How does a binder grip a surface made mostly of loops and small side chains? This site on a PBP domain-containing protein from Oceanospirillales offers prolines and valines to cover, backbone groups to hydrogen-bond, and a positively charged lysine.

The target: MHPIWRSLPLILLLMLLTRSGALYAEQTQIIAHPGVPVSYLSFQQLKAIFTSKQSVWPTGERISLFVLPASHPLQKAFCAEQMRLYCYQLERSWQRLLYSGFGTPPQQVEDERQLVQKVASTPGAIGFARKDYVDTQIKIIRVR

The starting nanobody, numbered sequentially rather than by an antibody scheme: EVQLVESGGGLVQAGGSLRLSCVASGIDISDSDLAWYRQPPGNERDWVATIGKKYISAADSVKGRFTVSRDNAKNTLYLQMNSLEPEDTATYYCWDEDAQIWGQGTLVTVSS

Here is the predicted structure of the unmutated complex.
């Protein structure tokens, strides 16, 4: 006689593992103004841009960075998924720019809608959005 | 070698039309993201229009007047320019976003 309830903890554990895997799925995408002259960035290029180590596009146009407050859930997802950092580490890199006088810190906006609007309306702009955000006025940048 | 060669520039009267071509060699443009830029005399290059696999976009200053298109069979990008104004005077460049290369440019002069 095999009690079937002994298999329920294993099935529930498998469900939790699959749910946890889904929670680690990429939830952010990189967005840019349509006039930005690239469709693709490497991870190193993305880091250089968002830490303000790279300040111009290949065309010579200045990069305009838009971000959310560090407390915003989408900003936290961006830091973890795209930068592979805690947001406080990224903020510290921007604070070093302010203290050193080199580079310009990113422009902070209040929410995702404002971020997308600023990116869509600002030549040379780059930012991020949720992966399911749909807007025909932005370019999606692929990261490899 | 990958090359982009623009042609079709010239002198045109204000209100006129002109069609630019950008012929690619050494690369298949079928699924590439391609763009037109222009450089007015003494100024920086400005974005004009982009055509990708799933989208077309143009700068506000040329919307409704300029149309970007491509012919994959001829491996060619086009820019149809209508209702030309003197402010459209510039050297026009083709740009391949994937290959990160410029064409040589073609001069458009719009006289009043």
């Amino acid at each position: 006689m095999h009690p079937i309830w002994r298999s329920l903890p294993l099935i529930l554990l498998l469900m939790l593992l699959t749910r946890s895997g889904a929670l680690y799925a990429e939830q952010t995408q990189i967005i840019a103004h349509p006039g930005v002259p690239v469709s693709y960035l490497s991870f190193q290029q993305l880091k250089a841009i968002f830490t303000s180590k790279q300040s111009v596009w290949p065309t010579g146009e200045r990069i305009s960075l838009f971000v959310l407050p560090a407390s915003h859930p989408l900003q936290k997802a961006f830091c973890a998924e795209q930068m592979r950092l805690y947001c406080y580490q990224l903020e510290r890199s921007w604070q070093r720019l302010l203290y050193s006088g080199f580079g310009t810190p990113p422009q902070q906006v209040e929410d995702e809608r404002q971020l997308v609007q600023k990116v869509a309306s600002t030549p040379g702009a780059i930012g991020f959005a949720r992966k399911d955000y749909v807007d025909t006025q932005i370019k999606i940048i692929r990261v490899r | 070698e990958v090359q982009l060669v623009e042609s079709g520039g010239g002198l045109v009267q204000a209100g006129g039309s002109l069609r630019l071509s950008c012929v690619a060699s050494g690369i298949d443009i079928s699924d590439s993201d391609l763009a037109w830029y222009r450089q007015p005399p003494g100024n920086e290059r400005d974005w004009v229009a982009t055509i990708g696999k799933k989208y077309i976009s143009a700068a506000d200053s040329v919307k409704g007047r300029f149309t970007v298109s491509r012919d994959n069979a001829k491996n060619t990008l086009y820019l149809q320019m209508n209702s030309l104004e003197p402010e459209d005077t510039a050297t026009y460049y083709c740009w391949d976003e994937d290959a990160q290369i410029w064409g040589q440019g073609t001069l458009v002069t719009v006289s009043s």

The site comprises the target's His33 to Ser39 loop, Tyr40 on a strand, and loop residues around Pro58 and Lys139. All structures and binding effects here are computed, and none is measured. Each mutant is compared with the incumbent, the best design so far.

## Glutamine at 55

What does glutamine in place of Tyr55, in the binder's CDR2, do? It is expected to hurt. Tyrosine lies against the target's Lys139, whereas the mutant cannot be placed reliably. A ring probably covers lysine's hydrocarbon stem better than a flexible amide does.

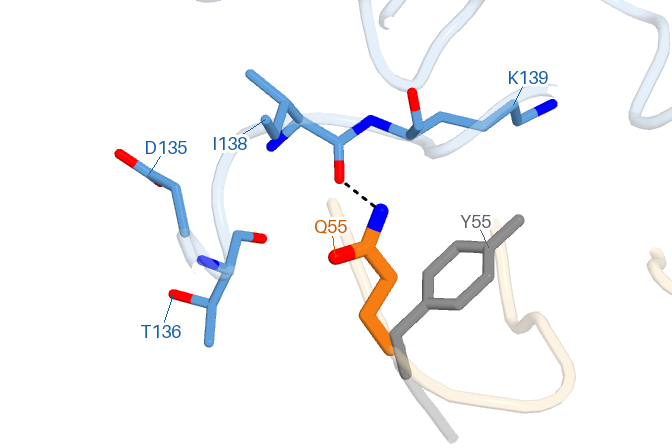
Glutamine (new, orange) in place of Tyr55 (old, gray), with target Asp135, Thr136, Ile138 and Lys139 in blue. Only one of the repeated predictions is pictured each time, with dashes for its possible hydrogen bonds; a bond that most other predictions lack is treated as absent in the text.

## Glycine at 100

How does glycine in place of Gln100, in CDR3, fare? This is computed to be unfavorable. Glutamine hydrogen-bonds to the backbone of target Pro37; with glycine, the binding arrangement becomes uncertain. Losing the side chain and loosening the loop could both contribute.

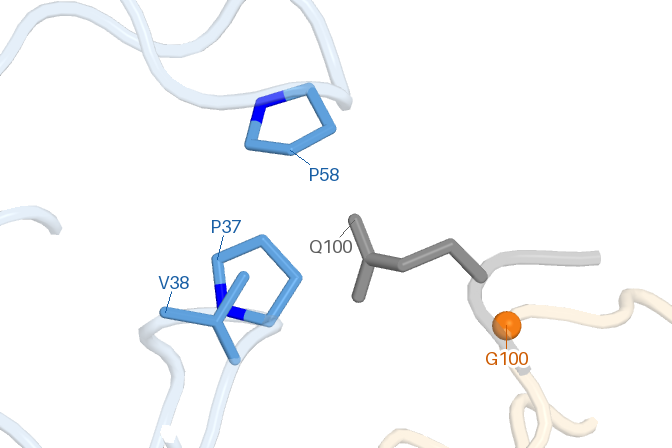
Glycine in place of Gln100, with target Pro37, Val38 and Pro58.

## Arginine at 95

What about arginine in place of CDR3's Trp95? The replacement is expected to hurt. Tryptophan both rests against target Pro37 and hydrogen-bonds to its backbone, while the mutant has no dependable placement. Arginine can donate hydrogen bonds but probably matches proline's nonpolar ring poorly.

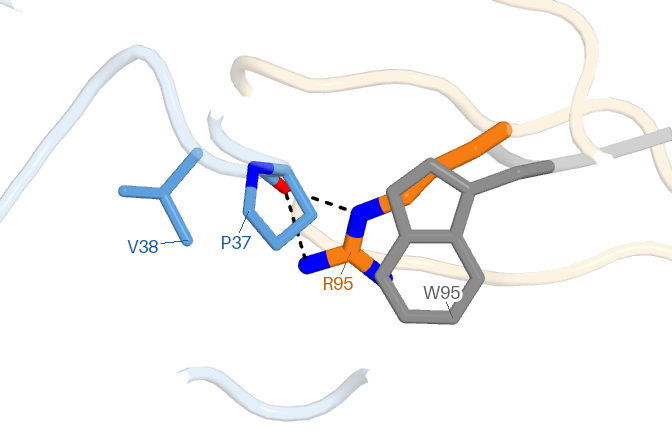
Arginine in place of Trp95, with target Pro37 and Val38.

## Glutamine at 95

And glutamine in place of Trp95? The computed effect is unfavorable, and again no trustworthy complex emerges. Both replacements can donate hydrogen bonds, suggesting that tryptophan's broad aromatic face matters against target Pro37.

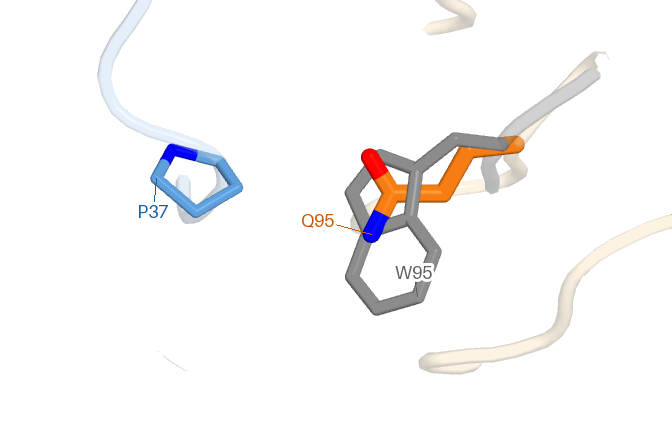
Glutamine in place of Trp95, laid onto the incumbent's pose, with target Pro37.

## Threonine at 33

What follows from threonine in place of Asp33, in CDR1? It is expected to help, and the mutant becomes the incumbent. Aspartate hydrogen-bonds to target Ser39, which threonine only grazes, so the contacts do not explain the gain.

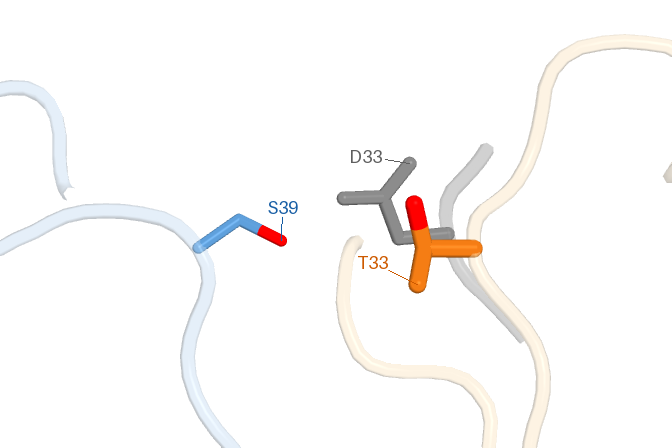
Threonine in place of Asp33, with target Ser39.

## Alanine at 97

How does the binder take alanine in place of Glu97, in CDR3? This is computed to be strongly unfavorable. Glutamate touches the target's Pro37 and Val38, hydrogen-bonds to Ser39 and forms a salt bridge with Lys139. Alanine lacks both the reach and the charge, which may be why the modelled complex becomes unreliable.

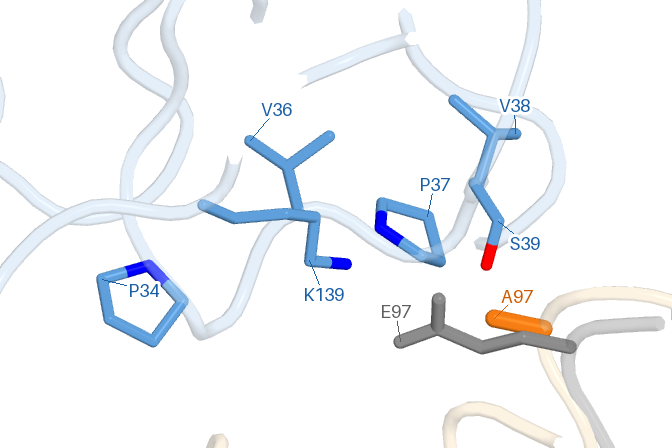
Alanine in place of Glu97, with target Pro34, Val36, Pro37, Val38, Ser39 and Lys139.

## Phenylalanine at 57

What comes of phenylalanine in place of CDR2's Ser57? The change is computed to be favorable and is carried forward. Serine meets only target Pro34, whereas phenylalanine also reaches Gln137, Ile138 and Lys139. The ring plausibly buries nonpolar surface across both target segments.

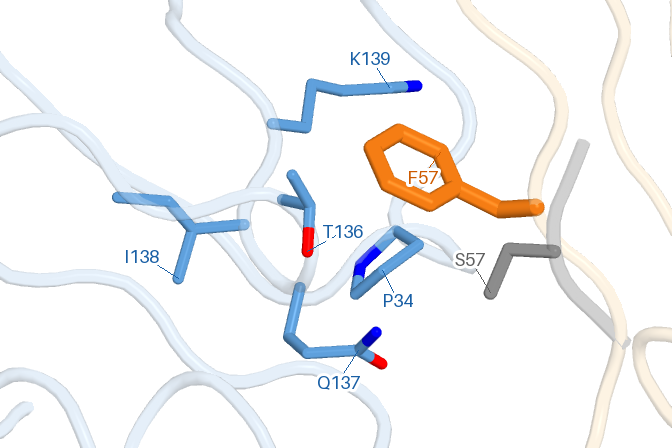
Phenylalanine in place of Ser57, with target Pro34, Thr136, Gln137, Ile138 and Lys139.

## Arginine at 98

What does reversing a CDR3 charge do, with arginine in place of Asp98? It is expected to help, so it joins Thr33 and Phe57 in the incumbent. Aspartate brushes target Tyr40, and arginine makes no lasting target contact. Elsewhere, the binder's Trp95 gains contact with target Pro58 and Thr59, and its Gln100 with Pro58, while Phe57 leaves target Gln137. The benefit may be indirect, through a resettling of CDR3.

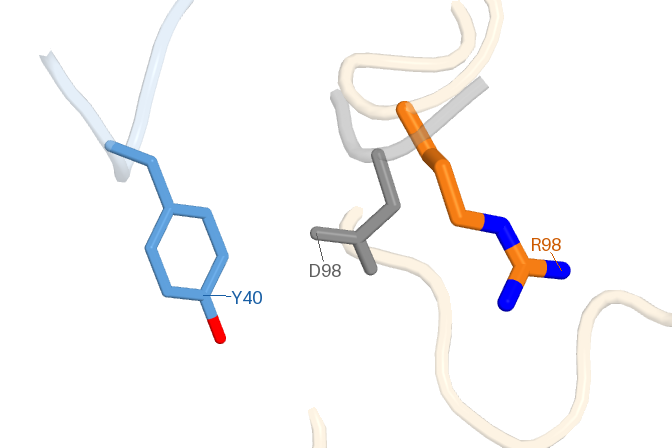
Arginine in place of Asp98, with target Tyr40.

## Proline at 97

What happens with proline in place of Glu97? It is expected to hurt greatly. Glutamate now bonds to the backbone of target Ser39 as well as keeping its earlier contacts, but the mutant finds no credible fit. Proline, like alanine, has no carboxylate, and it may also distort the loop.

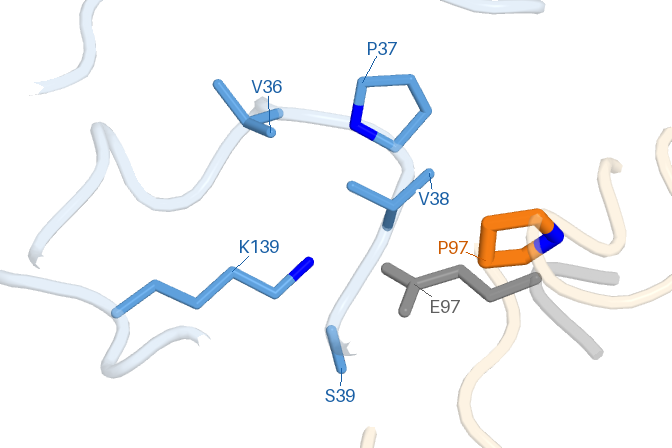
Proline in place of Glu97, laid onto the incumbent's pose, with target Val36, Pro37, Val38, Ser39 and Lys139.

## Glutamate at 33

Where does glutamate in place of Thr33 lead? It is computed to be favorable, giving a new incumbent. Threonine merely skims target Ser39, while glutamate lies along Lys139 and forms a salt bridge with it. One carbon longer than the original aspartate, it seems to have the necessary reach.

The binder's Glu97 gives up its own bridge to that lysine and its contact with target Pro37. Meanwhile, binder Tyr55 settles against Lys139, and Phe57 against Ile138 and Lys139.

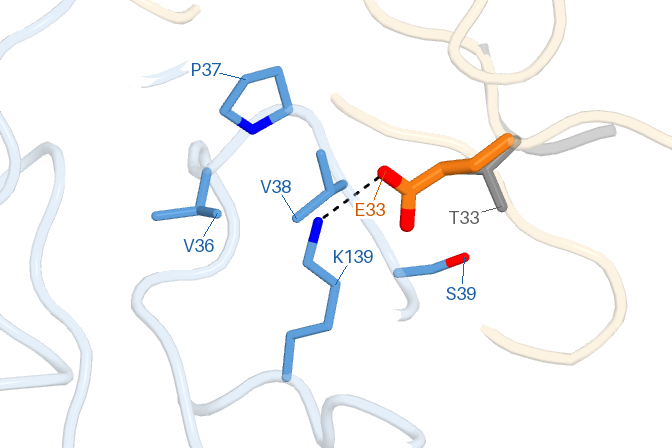
Glutamate in place of Thr33, with target Val36, Pro37, Val38, Ser39 and Lys139.

## Alanine at 97, alongside Glu33

How does alanine in place of Glu97 fare in this setting? It is expected to hurt, though less than before. Glutamate here contacts the target's Val38, Ser39 and Tyr40 and hydrogen-bonds to Ser39, backbone included. Alanine only brushes Pro37 and Val38. The binder's Glu33 may soften the loss by pairing with Lys139, but the bonds to Ser39 still appear valuable.

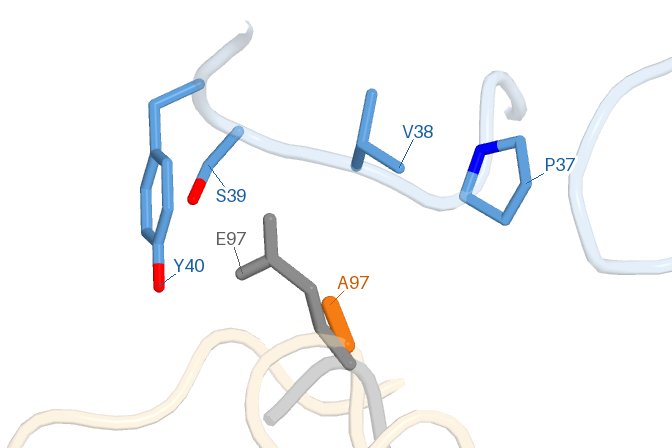
Alanine in place of Glu97, with target Pro37, Val38, Ser39 and Tyr40.

## Valine at 50

What is the effect of valine in place of Thr50, in CDR2? The computed result is unfavorable. Valine sits against target Pro34, which threonine scarcely reaches, but the binder's Phe57 loses target Ile138 and Lys139. The local gain seems to cost more valuable contacts nearby.

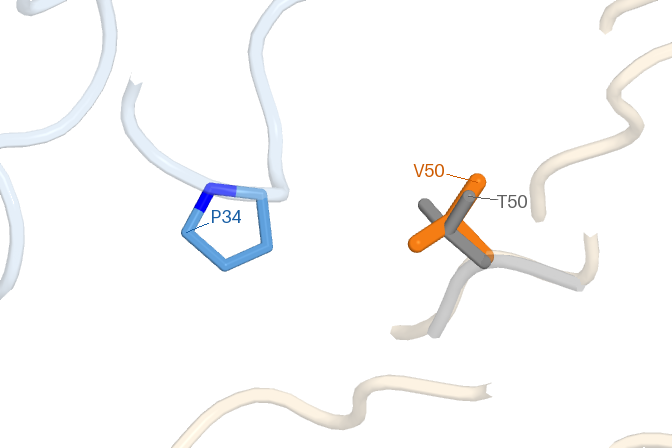
Valine in place of Thr50, with target Pro34.

## Leucine at 57

How does leucine in place of Phe57 compare? It is computed to be highly unfavorable. Phenylalanine spans the target's Pro34, Ile138 and Lys139, while the leucine mutant cannot be positioned with confidence. Hydrophobicity alone appears insufficient; the ring's size and flatness probably count.

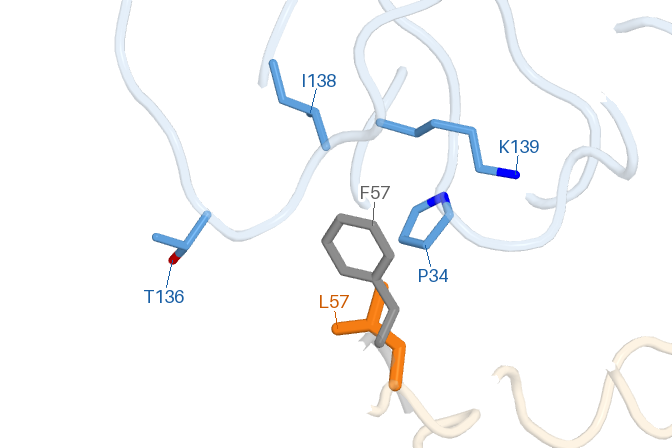
Leucine in place of Phe57, with target Pro34, Thr136, Ile138 and Lys139.

## Proline at 55

What does proline in place of Tyr55 bring? This replacement is expected to hurt. Tyrosine leans on target Lys139, whereas proline keeps no stable target contact. Together with the glutamine mutant, this suggests that an aromatic side chain suits the lysine.

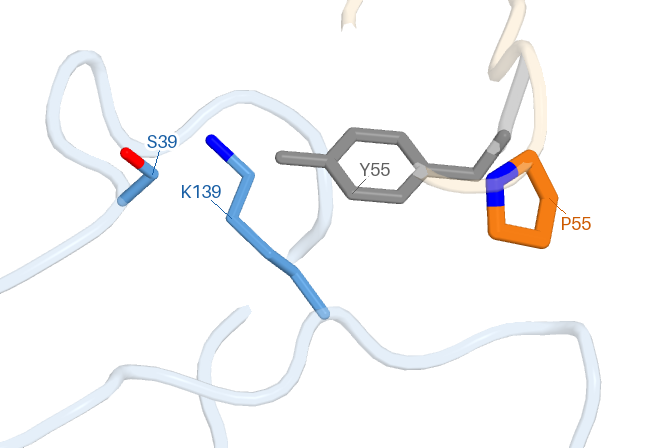
Proline in place of Tyr55, with target Ser39 and Lys139.

## Alanine at 57

And alanine in place of Phe57? It is expected to hurt severely, leaving the arrangement of the complex in doubt. A methyl group presumably cannot span target Pro34, Ile138 and Lys139. Serine, leucine and alanine all fall short of phenylalanine here.

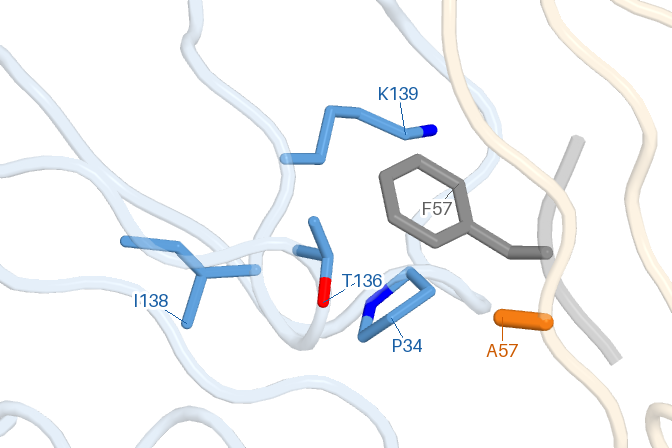
Alanine in place of Phe57, with target Pro34, Thr136, Ile138 and Lys139.

## What this target wants

The best design carries Glu33, Phe57 and Arg98. It is computed to be far more favorable than the start, with a confidently modelled interface.

Its sequence: EVQLVESGGGLVQAGGSLRLSCVASGIDISDSELAWYRQPPGNERDWVATIGKKYIFAADSVKGRFTVSRDNAKNTLYLQMNSLEPEDTATYYCWDERAQIWGQGTLVTVSS

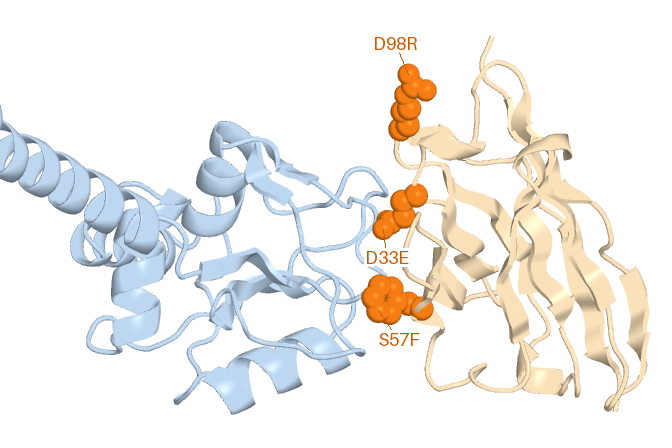
The whole final complex, with the target pale blue, the binder pale orange and the side chains that differ from the start as orange spheres.

The predictions favor aromatic rings over the target's prolines and lysine stem: the binder's Trp95 against Pro37, Pro58 and Thr59, its Phe57 across Pro34, Ile138 and Lys139, and its Tyr55 along Lys139. They also favor two binder glutamates, Glu33 pairing with the lysine and Glu97 hydrogen-bonding to Ser39. The binder's Gln100 is preferred to glycine, and its Arg98 to aspartate, the latter apparently indirectly.

The framework contributes too, although no mutant tests it: Tyr37 bonds to the backbone of target Gly35, Trp47 covers target His33 to Gly35, and Trp102 meets target Thr59.

The predictions argue against smaller or nonaromatic side chains at binder positions 55, 57 and 95, against removing the carboxylate at 97, and against gaining a contact, as valine does at 50, at the expense of Phe57's reach.